Researcher: An arginine stands on a loop beside the strands that form this site. The target is the Ig-fold domain-containing exo-beta-D-glucosaminidase of an unclassified Streptomyces, possibly just one domain of it.

Target: MRSLGGLPDARLTVTALGRTRKGDREEARVRVGNRGRAVAAMTRLSLREARGGDRVLPTLYSDNYLWLLPGESRTVTLFWPRTAAHAGLTVRAEPFNGSPVSAGA

Starting nanobody, numbered sequentially: QVQLAETGGGLVQPGGARTLSCAASESISSFDFMGWYRQAPGKPRELVAEISSDGSKFYGDSLKGRFTISRDNAANTVNLQMNNLAPEDTALYYCNAERIYDGIQNPYWGQGTQVTVSS

Computed backbone of the complex, before any changes:
Amino acid sequence: MRSLGGLPDARLTVTALGRTRKGDREEARVRVGNRGRAVAAMTRLSLREARGGDRVLPTLYSDNYLWLLPGESRTVTLFWPRTAAHAGLTVRAEPFNGSPVSAGA
Amino acid sequence: QVQLAETGGGLVQPGGARTLSCAASESISSFDFMGWYRQAPGKPRELVAEISSDGSKFYGDSLKGRFTISRDNAANTVNLQMNNLAPEDTALYYCNAERIYDGIQNPYWGQGTQVTVSS
Repeated sequence: MRSLGGLPDARLTVTALGRTRKGDREEARVRVGNRGRAVAAMTRLSLREARGGDRVLPTLYSDNYLWLLPGESRTVTLFWPRTAAHAGLTVRAEPFNGSPVSAGA
Repeated sequence: QVQLAETGGGLVQPGGARTLSCAASESISSFDFMGWYRQAPGKPRELVAEISSDGSKFYGDSLKGRFTISRDNAANTVNLQMNNLAPEDTALYYCNAERIYDGIQNPYWGQGTQVTVSS
């Protein structure tokens, strides 16, 4: 993967598609879209507290480290334990080649 | 406060056509993306179409040229032309707008308009 440093920057979006409860866990669906002209390489998703940016752990992802062609999108399901109140949760999508984008979960 | 209002829903026969319109309370040029999502009963919400501020268009996988999104700056609307409708297209259709600032994506949603395809 060492030649990836020459890739143009990707342009990503994250769209929340809904949250549900499954037993003692929360579940969220997000669509991650590549709206640029470059491939989005090794795109890491992380669930984070909106305040402070700390990762919510443990969190399971139906898919992660995504490779998205221009115009492609992927729906990912996130699962995490119900906890005491979070002030808010975000999903951060960070490609190897470009700036991250965050949206409310 | 951003408000999005959908019009154009209703009952349509299979094979028919319909245009949905989304009016915004702010200039549509102020958003990075605007588009349409749909949700049928018991199914997850899915992308139908979106249009970026530069005019680029993106469509959901299963819609294959039957649907066309367009922007009308004079009317301040984003429109969805739907052709050759089938019962599978029956859903609540939502207008969506997205504004990205400093790496933060902020969504806005309309109330939705129902499209029902049946004979």

Modeller: That arginine is R35. Binder F33, E50 and F58 surround it, the framework covers target T15, L17, R29 and R31, and CDR3 meets target V14 and S102. All structures and outcomes here are computed, so real binding may differ.

Researcher: How does E98I/P107A compare with the starting parent in affinity?

Modeller: It is predicted to match it closely, so the parent stays. In CDR3, either side chain at 98 only grazes target T15, and neither residue at 107 holds a contact. Binder Y37 gains a hydrogen bond to T15 and Q105 touches target A103, without evident benefit.

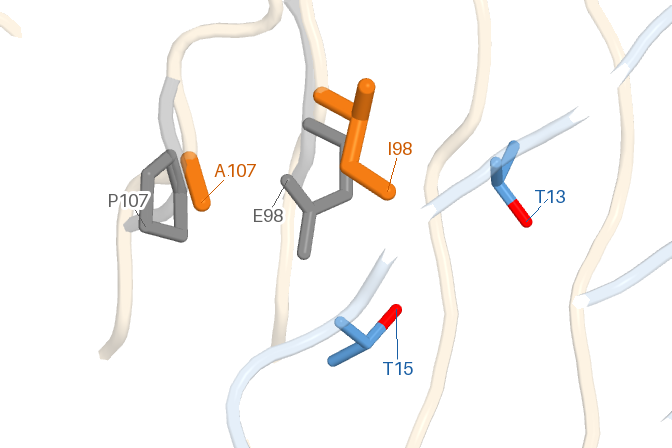
E98I/P107A near target T13 and T15, with old side chains gray, new ones orange and target residues blue. Here and below, any dashes link polar atoms that lie close in one sampled model; the text counts only contacts that most of the models share.

Researcher: Would you keep D32L/F58Y or drop it?

Modeller: Drop it; predicted binding suffers badly, with no reliable placement. D32 in CDR1 brushed target R11, and F58 in CDR2 lay against R35 and G71. Losing an acid near arginines may hurt, but the substitutions aren't separated.

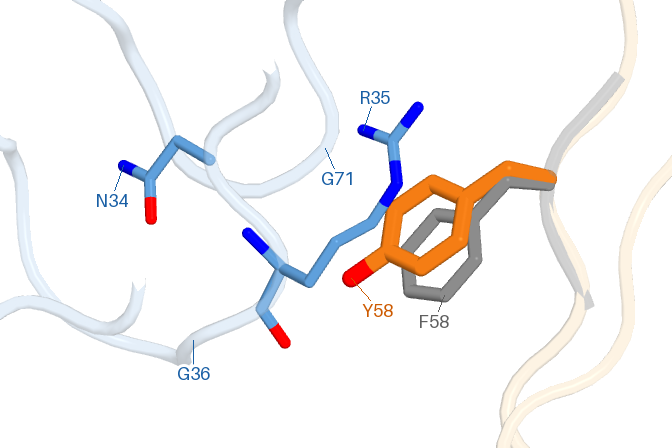
F58Y overlaid on the parent's pose, by target N34, R35, G36 and G71.

Researcher: Is F33K/G103Q better, worse or the same?

Modeller: Much worse in the prediction, which finds no convincing complex. Binder F33 rested on target T13 and R35, where lysine could meet repulsion. G103 in CDR3 made a backbone hydrogen bond to target S102, which might depend on glycine's flexibility.

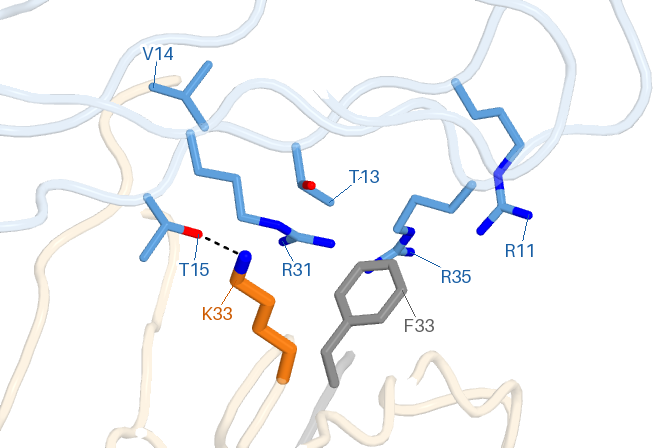
F33K with target R11, T13, V14, T15, R31 and R35.

Researcher: Estimate whether G103Y/Q105Y improves, impairs or maintains binding.

Modeller: It likely impairs it severely; the modelled placement becomes uncertain. Binder Q105 nestled against target T13 and V14, hydrogen-bonded to V14's backbone and, like G103, paired backbone to backbone with S102. Aromatic rings may not fit so close to these strands.

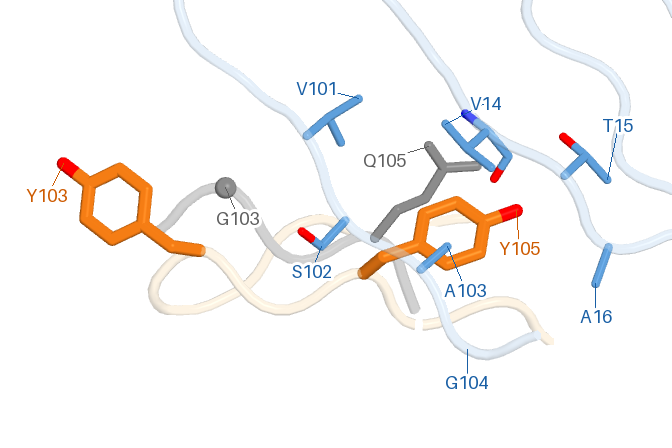
G103Y/Q105Y overlaid on the parent's pose, by target V14 to A16 and V101 to G104.

Researcher: How does G103T/I104T compare with the parent?

Modeller: It is expected to fall far short, with no settled binding mode. Binder I104 only skimmed target S102, so it had little contact to lose. Branched threonine at 103 may distort the backbone pairing with S102, though that is an inference.

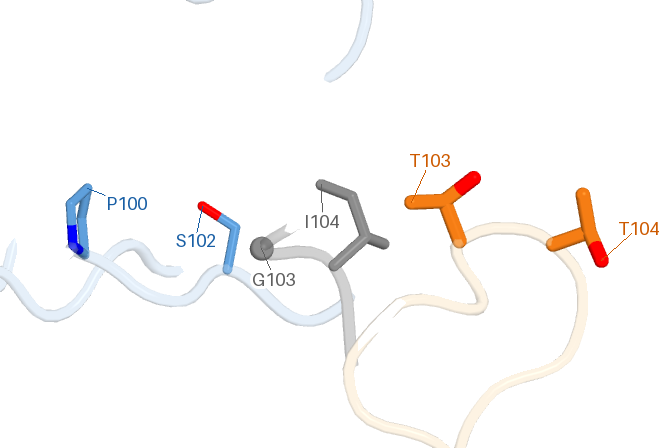
G103T/I104T overlaid on the parent's pose, by target P100 and S102.

Researcher: Keep or drop Y101R/I104Y?

Modeller: Keep it; predicted binding improves, and it becomes the parent. Binder Y104 lies across target S102 and A103 and hydrogen-bonds to the backbone of target G104, beyond isoleucine's reach. Neither residue at binder 101 engages the target steadily, so Y104 is the likelier contributor, though it isn't isolated.

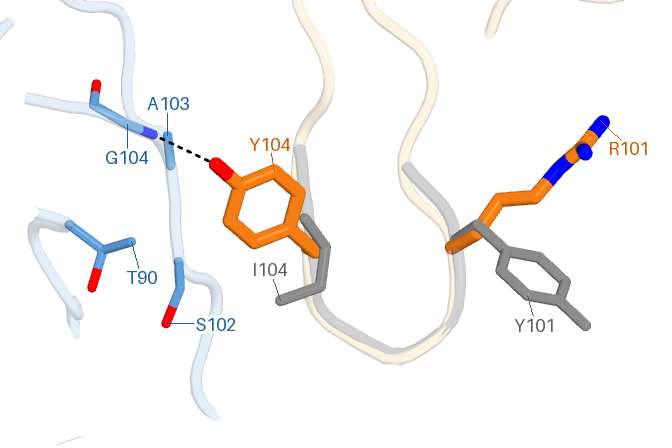
Y101R/I104Y with target T90, S102, A103 and G104.

Researcher: Is F33Y/F58Y better, worse or the same?

Modeller: About the same by prediction, so the parent stays. Both rings keep their contacts around target R35. Binder Y33 adds a hydrogen bond to R11, and Y58 one to R35's backbone, perhaps only replacing bonds to water. Y58 is tolerated here, which casts suspicion on D32L in the earlier pair.

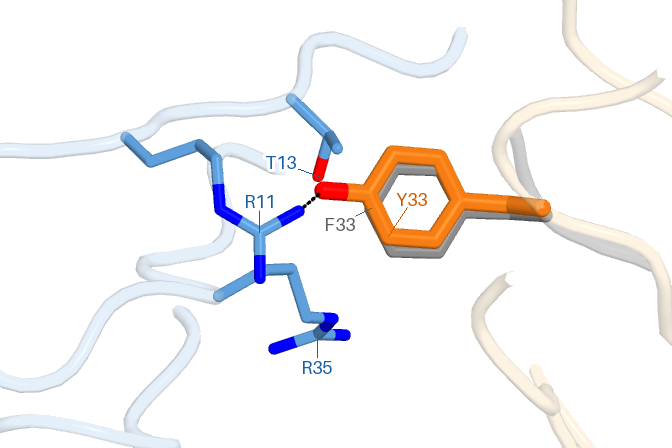
F33Y with target R11, T13 and R35.

Researcher: What is your estimate for E98V/Y104L?

Modeller: It likely impairs binding greatly. Binder L104 still meets target S102 but loses A103 and the bond to G104, consistent with a shorter, nonpolar side chain. V98 has no lasting contact, and framework W109 comes off target T15.

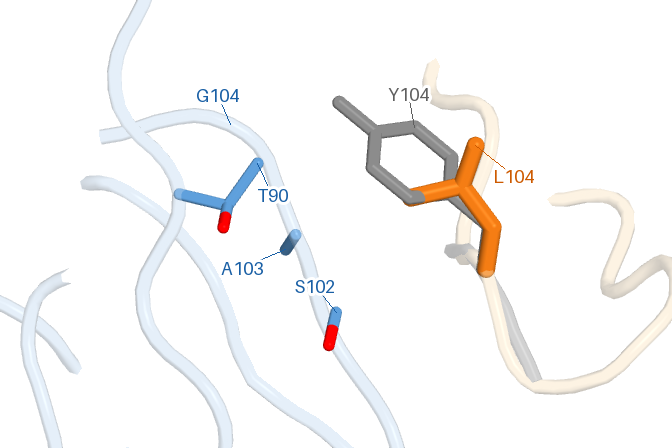
Y104L with target T90, S102, A103 and G104.

Researcher: How does G103L/Q105V measure up to the parent?

Modeller: It falls far short in the prediction, and its position is unresolved. Valine cannot reproduce binder Q105's side-chain hydrogen bond to target V14, and leucine may crowd the backbone pairing with S102. Either could be responsible.

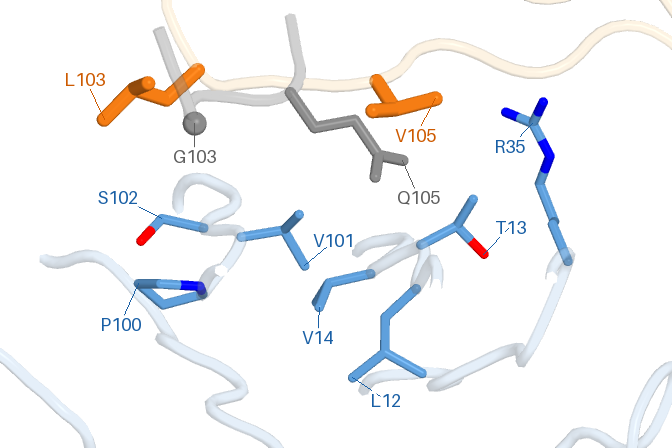
G103L/Q105V with target L12 to V14, R35 and P100 to S102.

Researcher: Would you keep E98I/Y104F?

Modeller: Drop it; modelled binding suffers heavily. Binder F104 covers target T90, S102 and A103 but lacks the hydroxyl to bond with G104, while I98 makes no stable contact. E98I was harmless alongside P107A, which suggests that the hydroxyl matters and a ring alone is insufficient.

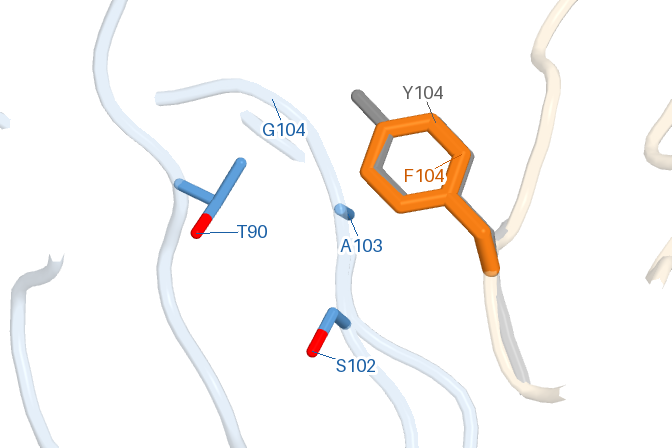
Y104F with target T90, S102, A103 and G104.

Researcher: Is I100Y/Y104T better, worse or the same?

Modeller: Far worse, as predicted, with no dependable docking. Threonine has a hydroxyl but is probably too short to reach target G104. Binder I100 lightly touched target L12, T13 and V101, and tyrosine might crowd them.

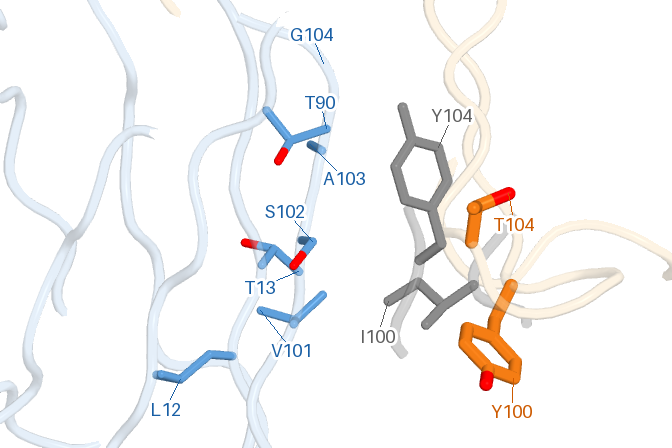
I100Y/Y104T overlaid on the parent's pose, by target L12, T13, T90 and V101 to G104.

Researcher: Estimate the effect of E98K/G103N.

Modeller: It likely impairs binding sharply; no clear arrangement emerges. Lysine reverses the charge beside target T15, on an arginine-rich face. Even asparagine, which often adopts glycine-like backbone angles, does not preserve the pairing with target S102 in this combination.

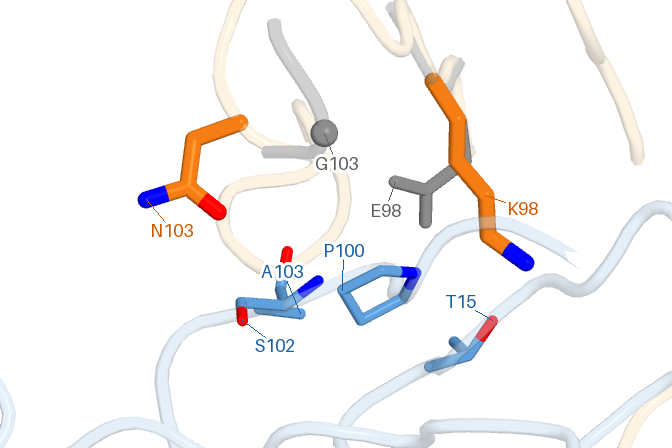
E98K/G103N overlaid on the parent's pose, by target T15, P100, S102 and A103.

Researcher: How does D32G/D54S compare with the parent?

Modeller: It is predicted to fall far below it, without a trustworthy placement. Binder D32 hardly reached target R11, and D54 in CDR2 had no regular partner, so contacts don't explain this. Lost negative charge or a loosened CDR1 might.

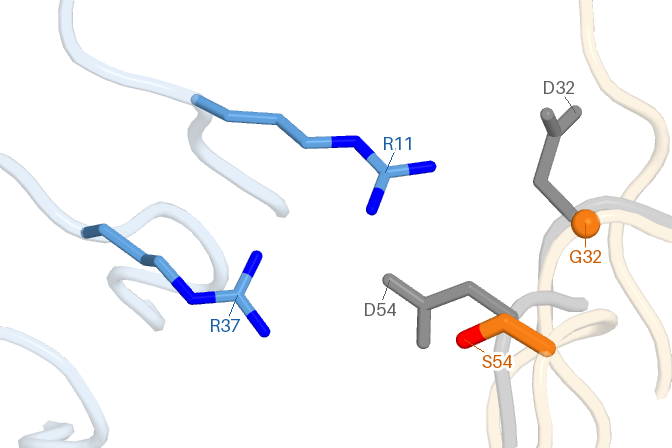
D32G/D54S overlaid on the parent's pose, by target R11 and R37.

Researcher: Keep or drop F33Y/P107S?

Modeller: Keep it as the new parent; computed binding improves. Binder Y33 again hydrogen-bonds to target R11 while resting on T13 and R35. S107 now brushes target T15, and binder E98 gains a hydrogen bond to it. Since F33Y brought no gain alongside F58Y, removing the proline may help by letting CDR3 settle, though P107A with E98I showed no such benefit.

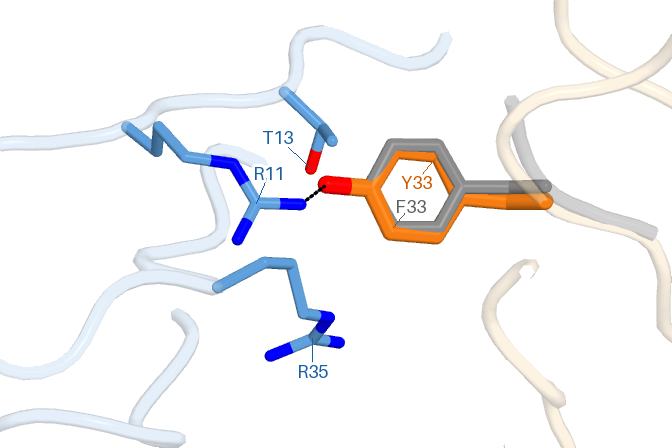
F33Y with target R11, T13 and R35.

Researcher: Is E98N/I100T better, worse or the same?

Modeller: Worse in the prediction, so it is dropped. Target T15 loses its hydrogen bonds from binder 98 and Q105, and a new one from Y37 apparently doesn't compensate. T100 also trades faint contact with target L12 and T13 for a touch on V101.

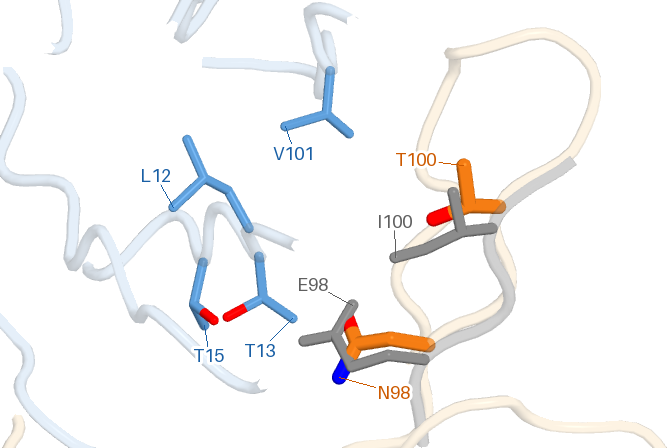
E98N/I100T with target L12, T13, T15 and V101.

Researcher: Estimate whether Y33A/E98I improves, impairs or maintains binding.

Modeller: It likely improves it, and is carried forward. Alanine gives up the ring's contacts with target R11, T13 and R35, while I98 exchanges the bond to T15 for contact with T13. R35 now forms its salt bridge with binder D32 instead of E50, and binder F58 reaches target E72. Removing the ring may make room for this rearrangement, which could explain why I98 brought no gain in variants retaining it.

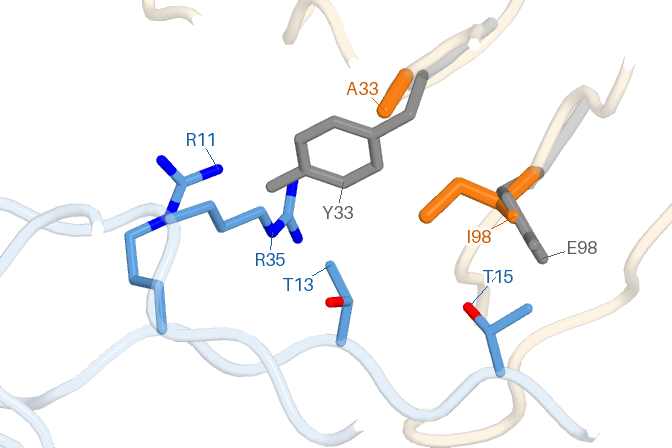
Y33A/E98I with target R11, T13, T15 and R35.

Researcher: Which design is best overall?

Modeller: That last variant, carrying F33A/E98I/Y101R/I104Y/P107S relative to the start. It is predicted to bind far better, with a confidently modelled interface.

Final design: QVQLAETGGGLVQPGGARTLSCAASESISSFDAMGWYRQAPGKPRELVAEISSDGSKFYGDSLKGRFTISRDNAANTVNLQMNNLAPEDTALYYCNAIRIRDGYQNSYWGQGTQVTVSS

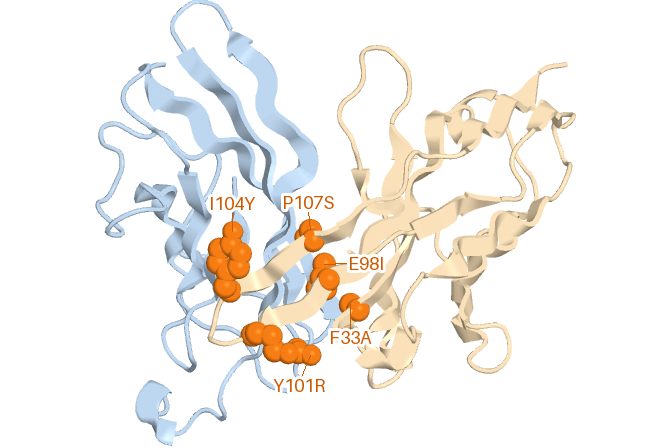
The whole final complex, with the target pale blue, the binder pale orange and side chains differing from the start as orange spheres.

Researcher: What does this target want from a binder?

Modeller: The predictions favor a CDR3 lying closely along the target's strands. Binder G103 and Q105 pair with the backbone of target S102, Q105 also bonds to V14 and T15, and Y104 supplies both a ring and a hydroxyl reaching target G104.

They also favor acids facing the arginines, binder D32 for R35 and E50 for R31, with an aromatic at 58 over the R35 loop. A small residue at 33 works together with isoleucine at 98 against target T13. Framework Y37, P44, R45, L47 and W109 cover target T15, L17, R29 and R31.

The predictions argue against replacing binder D32, G103, Y104 or Q105, and against lysine at 33 or 98, though each was tested only alongside another substitution.